Scientist: This site on ribosome-binding factor A, from an unclassified Elusimicrobiota bacterium, poses a chemical problem: a helix with exposed isoleucine and leucine lies among charges of both signs, beside strands and an acidic loop. How does an 84-residue minibinder cover the greasy part while accommodating the charges?

The target sequence, possibly a single domain, is MYKRSERLKSLFLHEVNLFFQNKQEIKNGGLFTITGVELTDDSKLLKVYFSFFGDVDIEEKKRMLDSYIWDMKQIMKKRLKLKIIPNIIFAHDETPEKANRIEEILKKIDLEKRDENS

The starting binder is SVEEDILEILDLMIEGLEEMLRRFERSPHDGREYRRFIREARDQLRRVRRDKEGGGRISLDALRRHVRTFLDLVRDAQELRARQ

The predicted pose of the binder on its target:
């Protein structure tokens, strides 16, 4: 039923995580995280969400991720024994980065609190 | 200024919760109760933001409590992806 598409999504997420376990280059400069995936209803497109904690060029990281797509598809095809693998795109997930920014601002406020304004 | 920083924090939280809601709206039936909590938190923060624009005050303790709630929701959303 509708759980078949959720199972396939979970399998793809698992394989994406495995693929990046040993990719040192993408991890340079900070903490790289796969935050989730979406699979279209027709199973033709897998959107992979990522975030990055660190002072990095996100566009450069996205280009690096895009360069892995072909290899990822070949590995997933073999491991899942599928004849057809969806197209893969990477999308930047900004929510964890917003959380980090909030913590930075709070730290700034704490330091400036000693410059007495109350 | 501290006022501008507080407004930035509130806006970041609201934007983050709205982004999370957009992702969960596409989910089938998973996380339905969790979406309600996110929506309620967003609505409360919108109210706080509006009051602040109208000249209201928010203590740093209250701001920190809102931030804690937001961070908890972000963490829980990450745990709810493909695992749940």
């Amino acid at each position: 039923m509708y759980k078949r598409s959720e199972r396939l999504k979970s399998l793809f997420l698992h394989e994406v995580n495995l693929f990046f376990q040993n990719k040192q280059e993408i991890k340079n400069g900070g903490l790289f995280t796969i935050t989730g995936v979406e699979l279209t209803d027709d199973s033709k497109l897998l959107k992979v969400y990522f975030s990055f904690f660190g002072d990095v060029d996100i566009e450069e990281k996205k280009r690096m991720l895009d360069s892995y797509i072909w290899d990822m598809k070949q590995i997933m095809k073999k491991r899942l024994k599928l004849k057809i693998i969806p197209n893969i795109i990477f999308a930047h997930d900004e929510t964890p980065e917003k959380a980090n920014r909030i913590e930075e601002i709070l730290k700034k406020i704490d330091l400036e609190k000693r410059d007495e304004n109350s | 200024s501290v006022e501008e920083d507080i407004l930035e924090i509130l806006d970041l939280m609201i934007e983050g919760l709205e982004e999370m809601l957009r992702r969960f709206e596409r989910s089938p039936h998973d996380g339905r109760e969790y979406r309600r909590f996110i929506r309620e938190a967003r609505d409360q923060l919108r109210r706080v933001r509006r009051d602040k624009e109208g000249g209201g005050r928010i203590s740093l303790d209250a701001l920190r409590r809102h931030v804690r709630t937001f961070l908890d929701l972000v963490r829980d959303a990450q745990e709810l992806r493909a695992r749940q």

Colleague: All structures and binding effects here are computed by a model, not measured. The binder's first and third helices initially cover target I102, I105, L106 and I109, with salt bridges around them. Each design is compared with the parent, the best design up to that point.

Scientist: What does M20L/R23M do in the binder's first helix?

Colleague: The predicted effect is strongly positive, and this design becomes the parent. L20 rests on target T95, as methionine did. M23 gives up arginine's salt bridge to target D93 but lies against both D93 and Y49, while binder E19 gains packing on target E94 and T95. An uncharged, flexible chain may suit the tyrosine surface, though neither mutation can be credited separately.

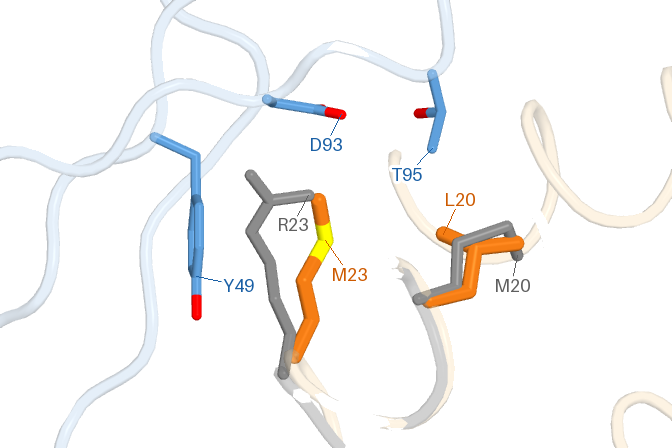
R23M and M20L near target Y49, D93 and T95, with the old binder overlaid on the new pose; old side chains are gray, new ones orange and target residues blue. Only one of the repeated predictions is pictured each time, with dashes for its possible hydrogen bonds; some don't hold up in repeat predictions, and the text doesn't count them.

Scientist: And E19V/P28R?

Colleague: The modelled interface deteriorates sharply. In the first helix, E19 forms a salt bridge with target K98 and a hydrogen bond to the backbone of E94. Valine can make neither and keeps only the T95 contact. In the binder's loop, R28 trades proline's glancing contact with target D41 for packing on Y2. The lost polar bonds are a plausible cause.

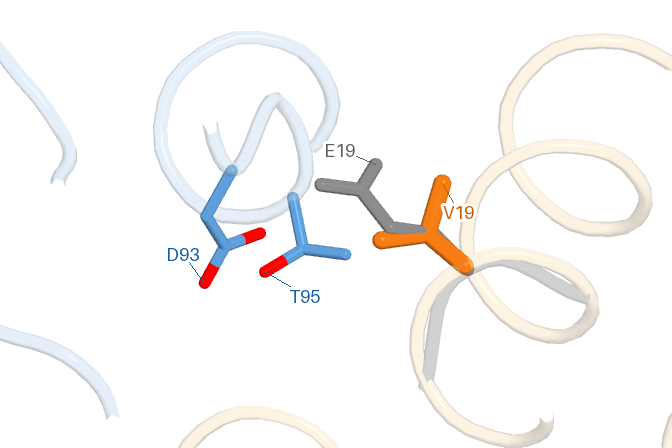
E19V beside target D93 and T95, with the old binder overlaid on the new pose.

Scientist: What about two tyrosines, L12Y/F70Y?

Colleague: The predicted effect is strongly negative, and the model cannot place the binder reliably. In the parent, L12 and F70 converge on target I102 from the first and third helices, with L12 also against K98 and R101, and F70 against A99. Extra bulk may crowd that patch, but there are no trustworthy new contacts to check.

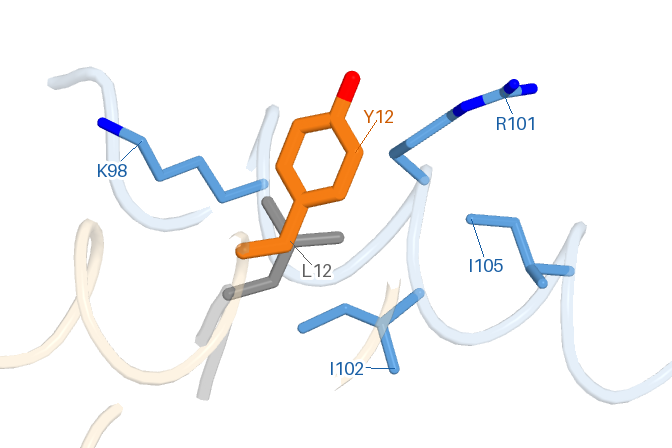
L12Y with target K98, R101, I102 and I105.

Scientist: Suppose the pair is F70Y/A82Q.

Colleague: The modelled interface improves, and both mutations pass into the new parent. Y70 stays on target I102 but leaves A99. Near the end of the third helix, where alanine only grazed target L13, Q82 lies against T35 and hydrogen-bonds to its backbone, as an amide is well suited to do. Binder M23 and E25 also gain backbone hydrogen bonds to target K47, and R26 gains one to D41. Either mutation could be responsible, but Y70 is tolerated here, which points to L12Y as the earlier problem.

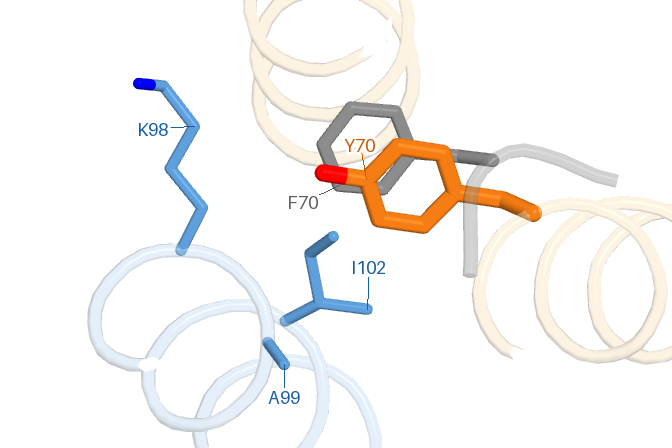
F70Y with target K98, A99 and I102.

Scientist: How does E19M/R65G fare?

Colleague: Its predicted effect is strongly negative. M19 lies along target D93, E94 and T95 but lacks the K98 salt bridge and the E94 hydrogen bond. Binder E15 picks up a bridge to K98, apparently without compensating. Position 65 has no lasting target contact either way, although glycine could loosen the third helix.

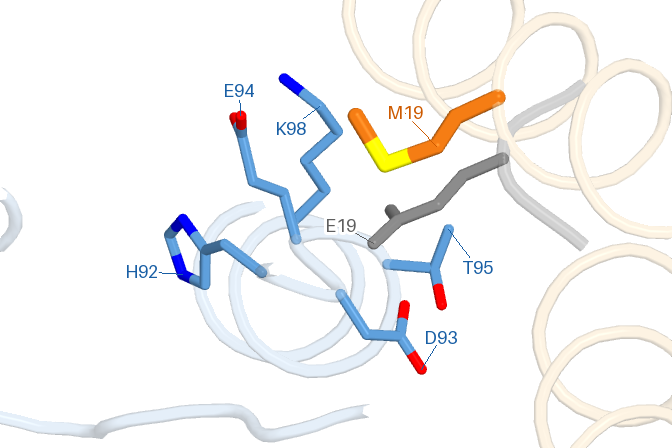
E19M with target H92, D93, E94, T95 and K98.

Scientist: And the same methionine in E19M/E40N?

Colleague: Again the modelled interface deteriorates greatly. M19 makes the same contacts, and position 40, in the second helix, stays off the target. Similar results with two different partners implicate the shared mutation. Methionine removes the repulsion from target D93 and E94, yet glutamate's bonds seem to be worth more.

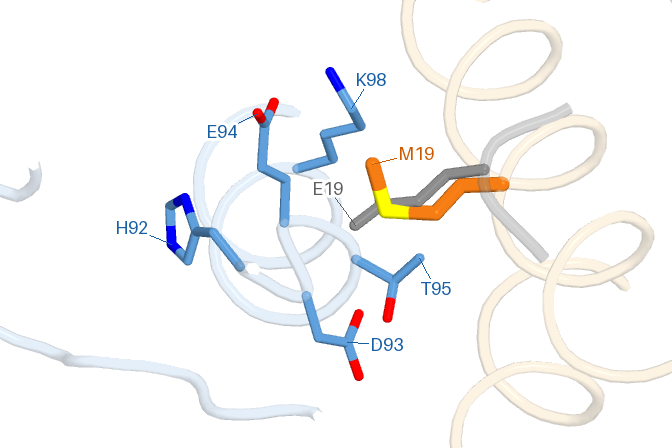
E19M among target residues H92 to T95 and K98.

Scientist: What happens with D5E/R83Q, near the binder's two ends?

Colleague: The predicted effect is negative, by a wide margin. Like aspartate, E5 sits against target I105, K108 and I109, forms a salt bridge with K108 and lies near the like charge of E112. Q83 loses only arginine's faint contacts with target S10 and L13. These local changes explain little. Farther away, the hydrogen bonds to target K47 disappear, as does binder F24's packing on target E38.

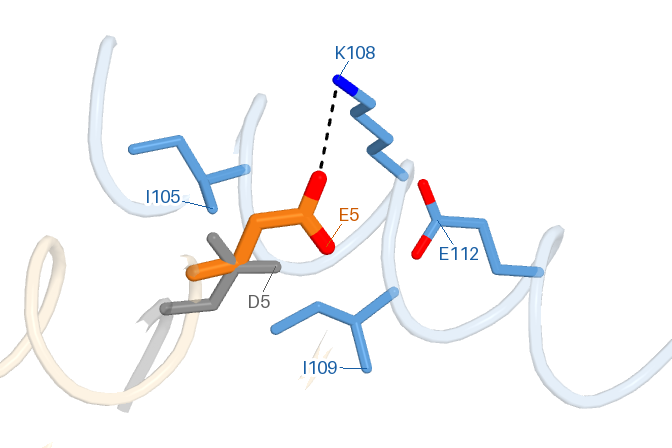
D5E with target I105, K108, I109 and E112.

Scientist: Take E19S/R64K next.

Colleague: The modelled interface deteriorates markedly. Serine just brushes target T95, and appears too short to replace glutamate's bonds. In the third helix, K64 preserves arginine's salt bridge to target D110 and adds packing on L106. The contacts make position 19 the likelier cause, without isolating it.

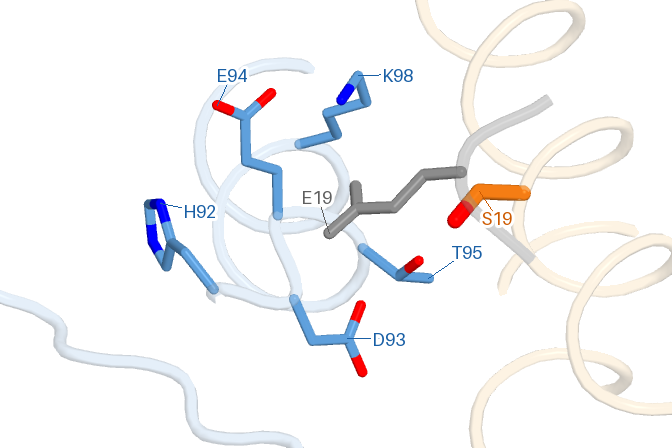
E19S with target H92, D93, E94, T95 and K98.

Scientist: Does E19S/R83H behave differently?

Colleague: No, the predicted effect is strongly negative here too. S19 has no persistent target contact, and H83 exchanges light contacts with target S10 and L13 for an equally light one with K9. The common thread is a small side chain leaving target E94 and K98 without their parent's partner.

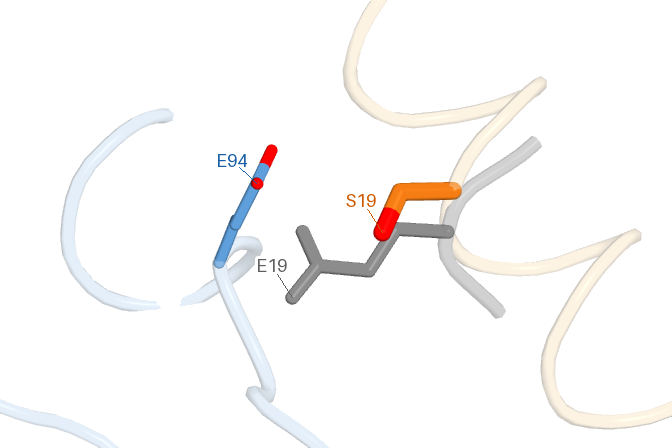
E19S near target E94, with the old binder overlaid on the new pose.

Scientist: What of S27Y/H29T, in the loop after the first helix?

Colleague: There is a large deterioration in the modelled interface. S27 hydrogen-bonds to target E38, whereas Y27 lies on T40 and loses that bond. Position 29 has no regular contact as either residue. Both side chains at 27 carry a hydroxyl, but tyrosine's probably sits too far out to serve the same carboxylate.

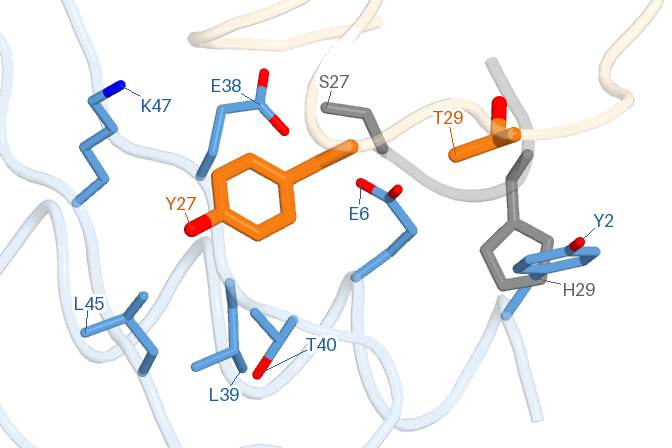
S27Y and H29T with nearby target residues including E38, L39, T40 and K47.

Scientist: How about E19Y/F24T?

Colleague: The predicted effect is heavily negative. Y19 finds a hydrogen bond to the backbone of target H92 and lies on D93, but gives up the bonds to E94 and K98. At the end of the first helix, T24 loses the phenyl ring's contact with target E38. Either loss could matter.

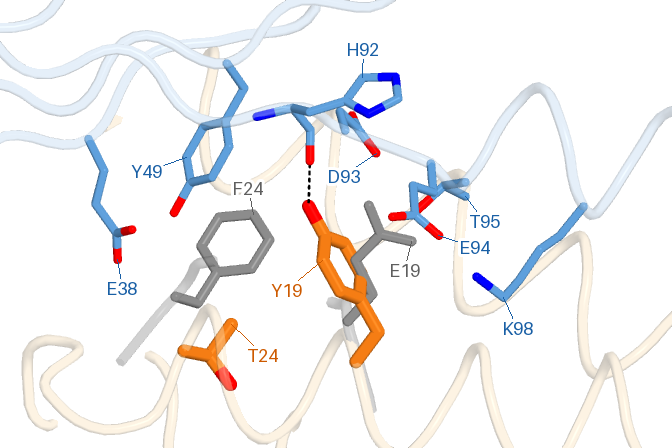
E19Y and F24T with target E38, Y49, H92 to T95 and K98.

Scientist: Glutamine is close to glutamate in shape. What does E19Q/E25S give?

Colleague: A modelled interface that deteriorates severely. Q19 touches target E94 and hydrogen-bonds to the H92 backbone, but a neutral amide cannot form the K98 salt bridge. In the loop, S25 loses the backbone hydrogen bond to target K47. The result fits a need for charge at 19, though the second mutation clouds that inference.

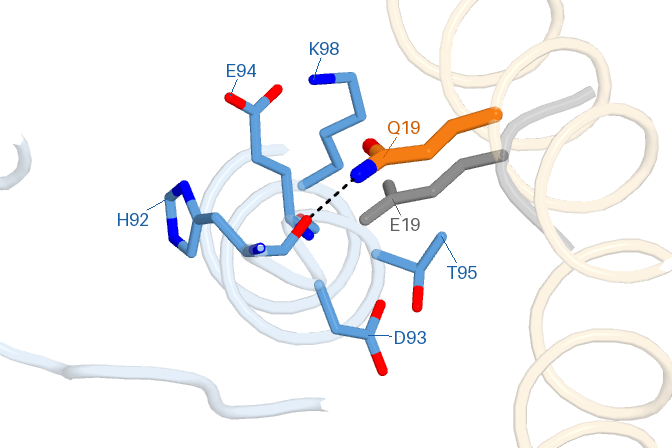
E19Q with target H92, D93, E94, T95 and K98.

Scientist: And E8R/M23Y, both in the first helix?

Colleague: Together they have a large negative predicted effect. R8 still rests on target I105, but a salt bridge with R101 becomes a meeting of two positive charges. Y23 keeps target Y49, adds E38 and hydrogen-bonds to the V37 backbone, while losing K47 and D93. The charge reversal is an obvious suspect, but the ring may contribute.

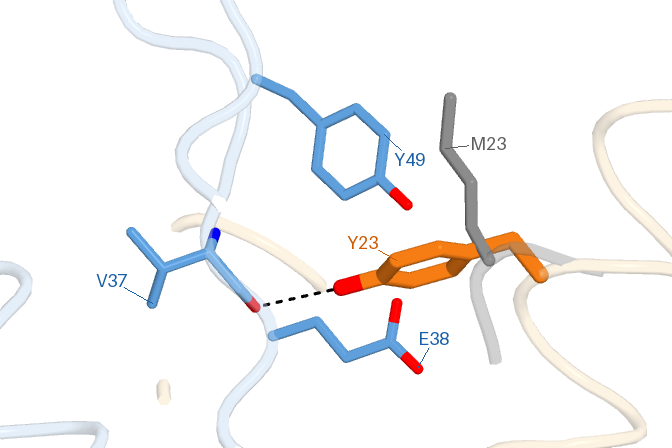
M23Y with target V37, E38 and Y49, the old binder overlaid on the new pose.

Scientist: What comes of G16K/P28I?

Colleague: The predicted effect is strongly negative, with no dependable binding pose. In the parent, G16 in the first helix lies just within reach of target T95 and K98, and P28 rests on target D41. Lysine might crowd that gap and repel K98, and losing proline might relax the loop, but both ideas are conjecture.

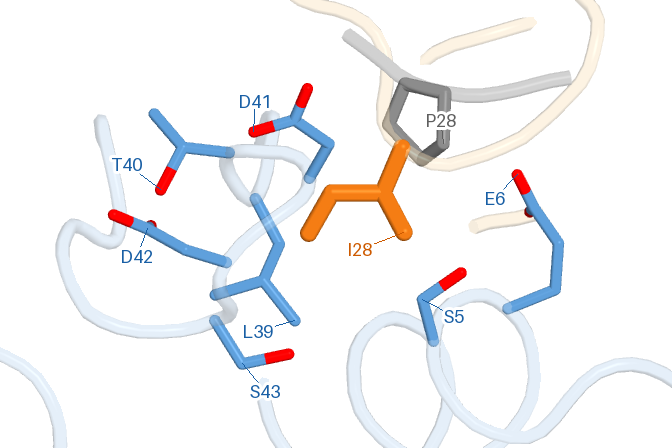
P28I near target L39, T40, D41 and D42, with the variant overlaid on the parent's pose.

Scientist: What about R64K/Q78I in the third helix?

Colleague: The modelled interface deteriorates substantially. K64 again keeps the bridge to target D110 and adds L106. I78 only skims target T35, as glutamine did, and now P96 too. Those contacts do not account for the result. The loop region loses backbone bonds to target K47 and D41, but the K47 bonds vanish with many unrelated mutations, so they say little about cause.

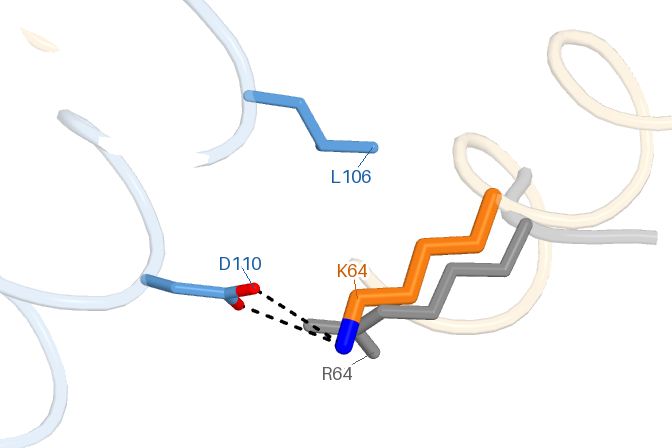
R64K with target L106 and D110.

Scientist: How does E8Y/R26L turn out?

Colleague: Its predicted effect is very negative. Y8 retains target I105 but cannot form the salt bridge to R101. R26, in the binder's loop, bridges to target D41 and D42 and shares a backbone hydrogen bond with D41; leucine loses all of this and settles against K47. Nonpolar contact seems a poor substitute for charge pairing, though the two losses cannot be separated.

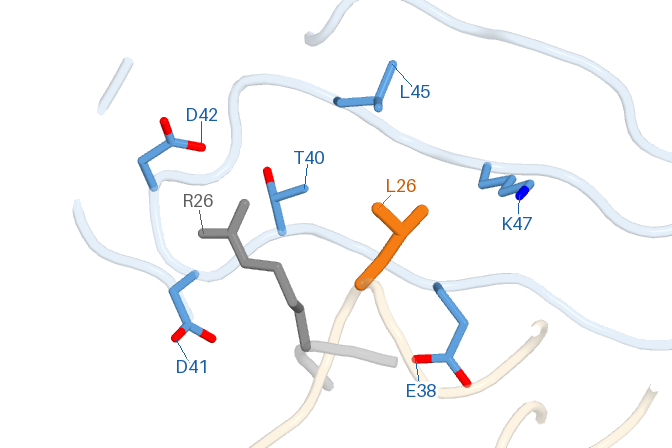
R26L with target E38, T40, D41, D42, L45 and K47.

Scientist: And L12K/Q82Y?

Colleague: The modelled interface deteriorates steeply. K12 keeps leucine's contacts with target R101 and I102 and adds I105, but brings a positive charge to a greasy patch beside an arginine. Y82 lies on target L13 and T35, with its hydrogen bond going to the I34 backbone instead of T35. Both residues touch more of the target, so the chemistry of a contact probably matters more than its presence.

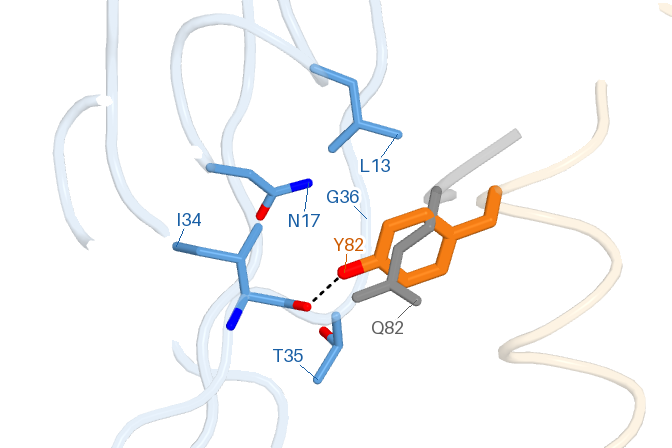
Q82Y with target L13, N17, I34, T35 and G36.

Scientist: What is the effect of F24G/H29D?

Colleague: The predicted effect is negative, though more moderate. Without the ring, G24 hardly reaches target E38, and position 29 still makes no sustained contact. Binder R26 also loses its salt bridge to target D41. Glycine may weaken the helix end, and the new aspartate may be unwelcome near an acidic target loop.

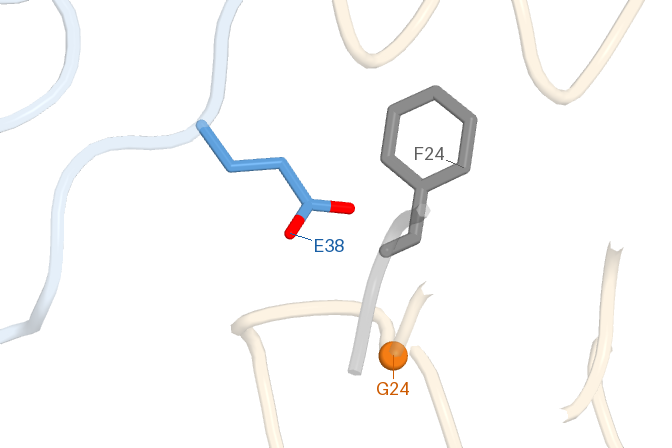
F24G with target E38.

Scientist: And R64M/R81W?

Colleague: The predicted effect is strongly negative, and no pose is reliable enough to read. Both third-helix arginines form salt bridges in the parent, R64 with target D110 and R81 with target D93. R81 also lies across target G36, V37, E38 and Y49, with a backbone hydrogen bond to V37. Neither replacement can supply the charge, which may explain the outcome.

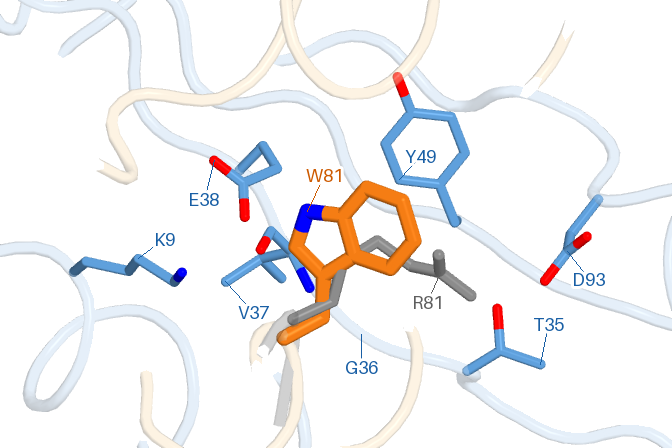
R81W near target G36, V37, E38, Y49 and D93, with the variant overlaid on the parent's pose.

Scientist: Which design is best overall?

Colleague: The one carrying M20L/R23M/F70Y/A82Q. Its modelled interface improves greatly on the start and is predicted with confidence.

Its sequence is SVEEDILEILDLMIEGLEELLRMFERSPHDGREYRRFIREARDQLRRVRRDKEGGGRISLDALRRHVRTYLDLVRDAQELRQRQ

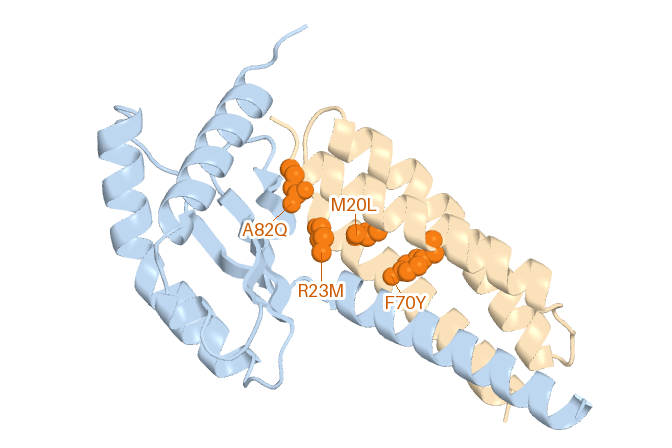
The whole final complex, with the target pale blue, the binder pale orange and side chains that differ from the start as orange spheres.

Scientist: So what does this target want from a binder?

Colleague: The predictions favor nonpolar cover for target I102, I105, L106 and I109, supplied by binder I9, L12, L60, V67 and Y70. Around that, they favor matched charges: binder D5, E8 and E19 facing target K108, R101 and K98, and binder R26, R64 and R81 facing target D41/D42, D110 and D93. Glutamate at 19 has the most support, since every replacement loses its K98 bridge and accompanies a large predicted deterioration.

Elsewhere they favor binder L20 on target T95, uncharged M23 on Y49, F24 and a short hydroxyl at 27 against E38, and an amide at 82 for the T35 backbone. They argue against extra bulk or positive charge at binder positions 12 and 16, against trading the acid at 8 for a basic or aromatic residue, and against hydrophobic replacements for the bridging arginines. Because the mutations come in pairs, these preferences for individual positions remain inferences.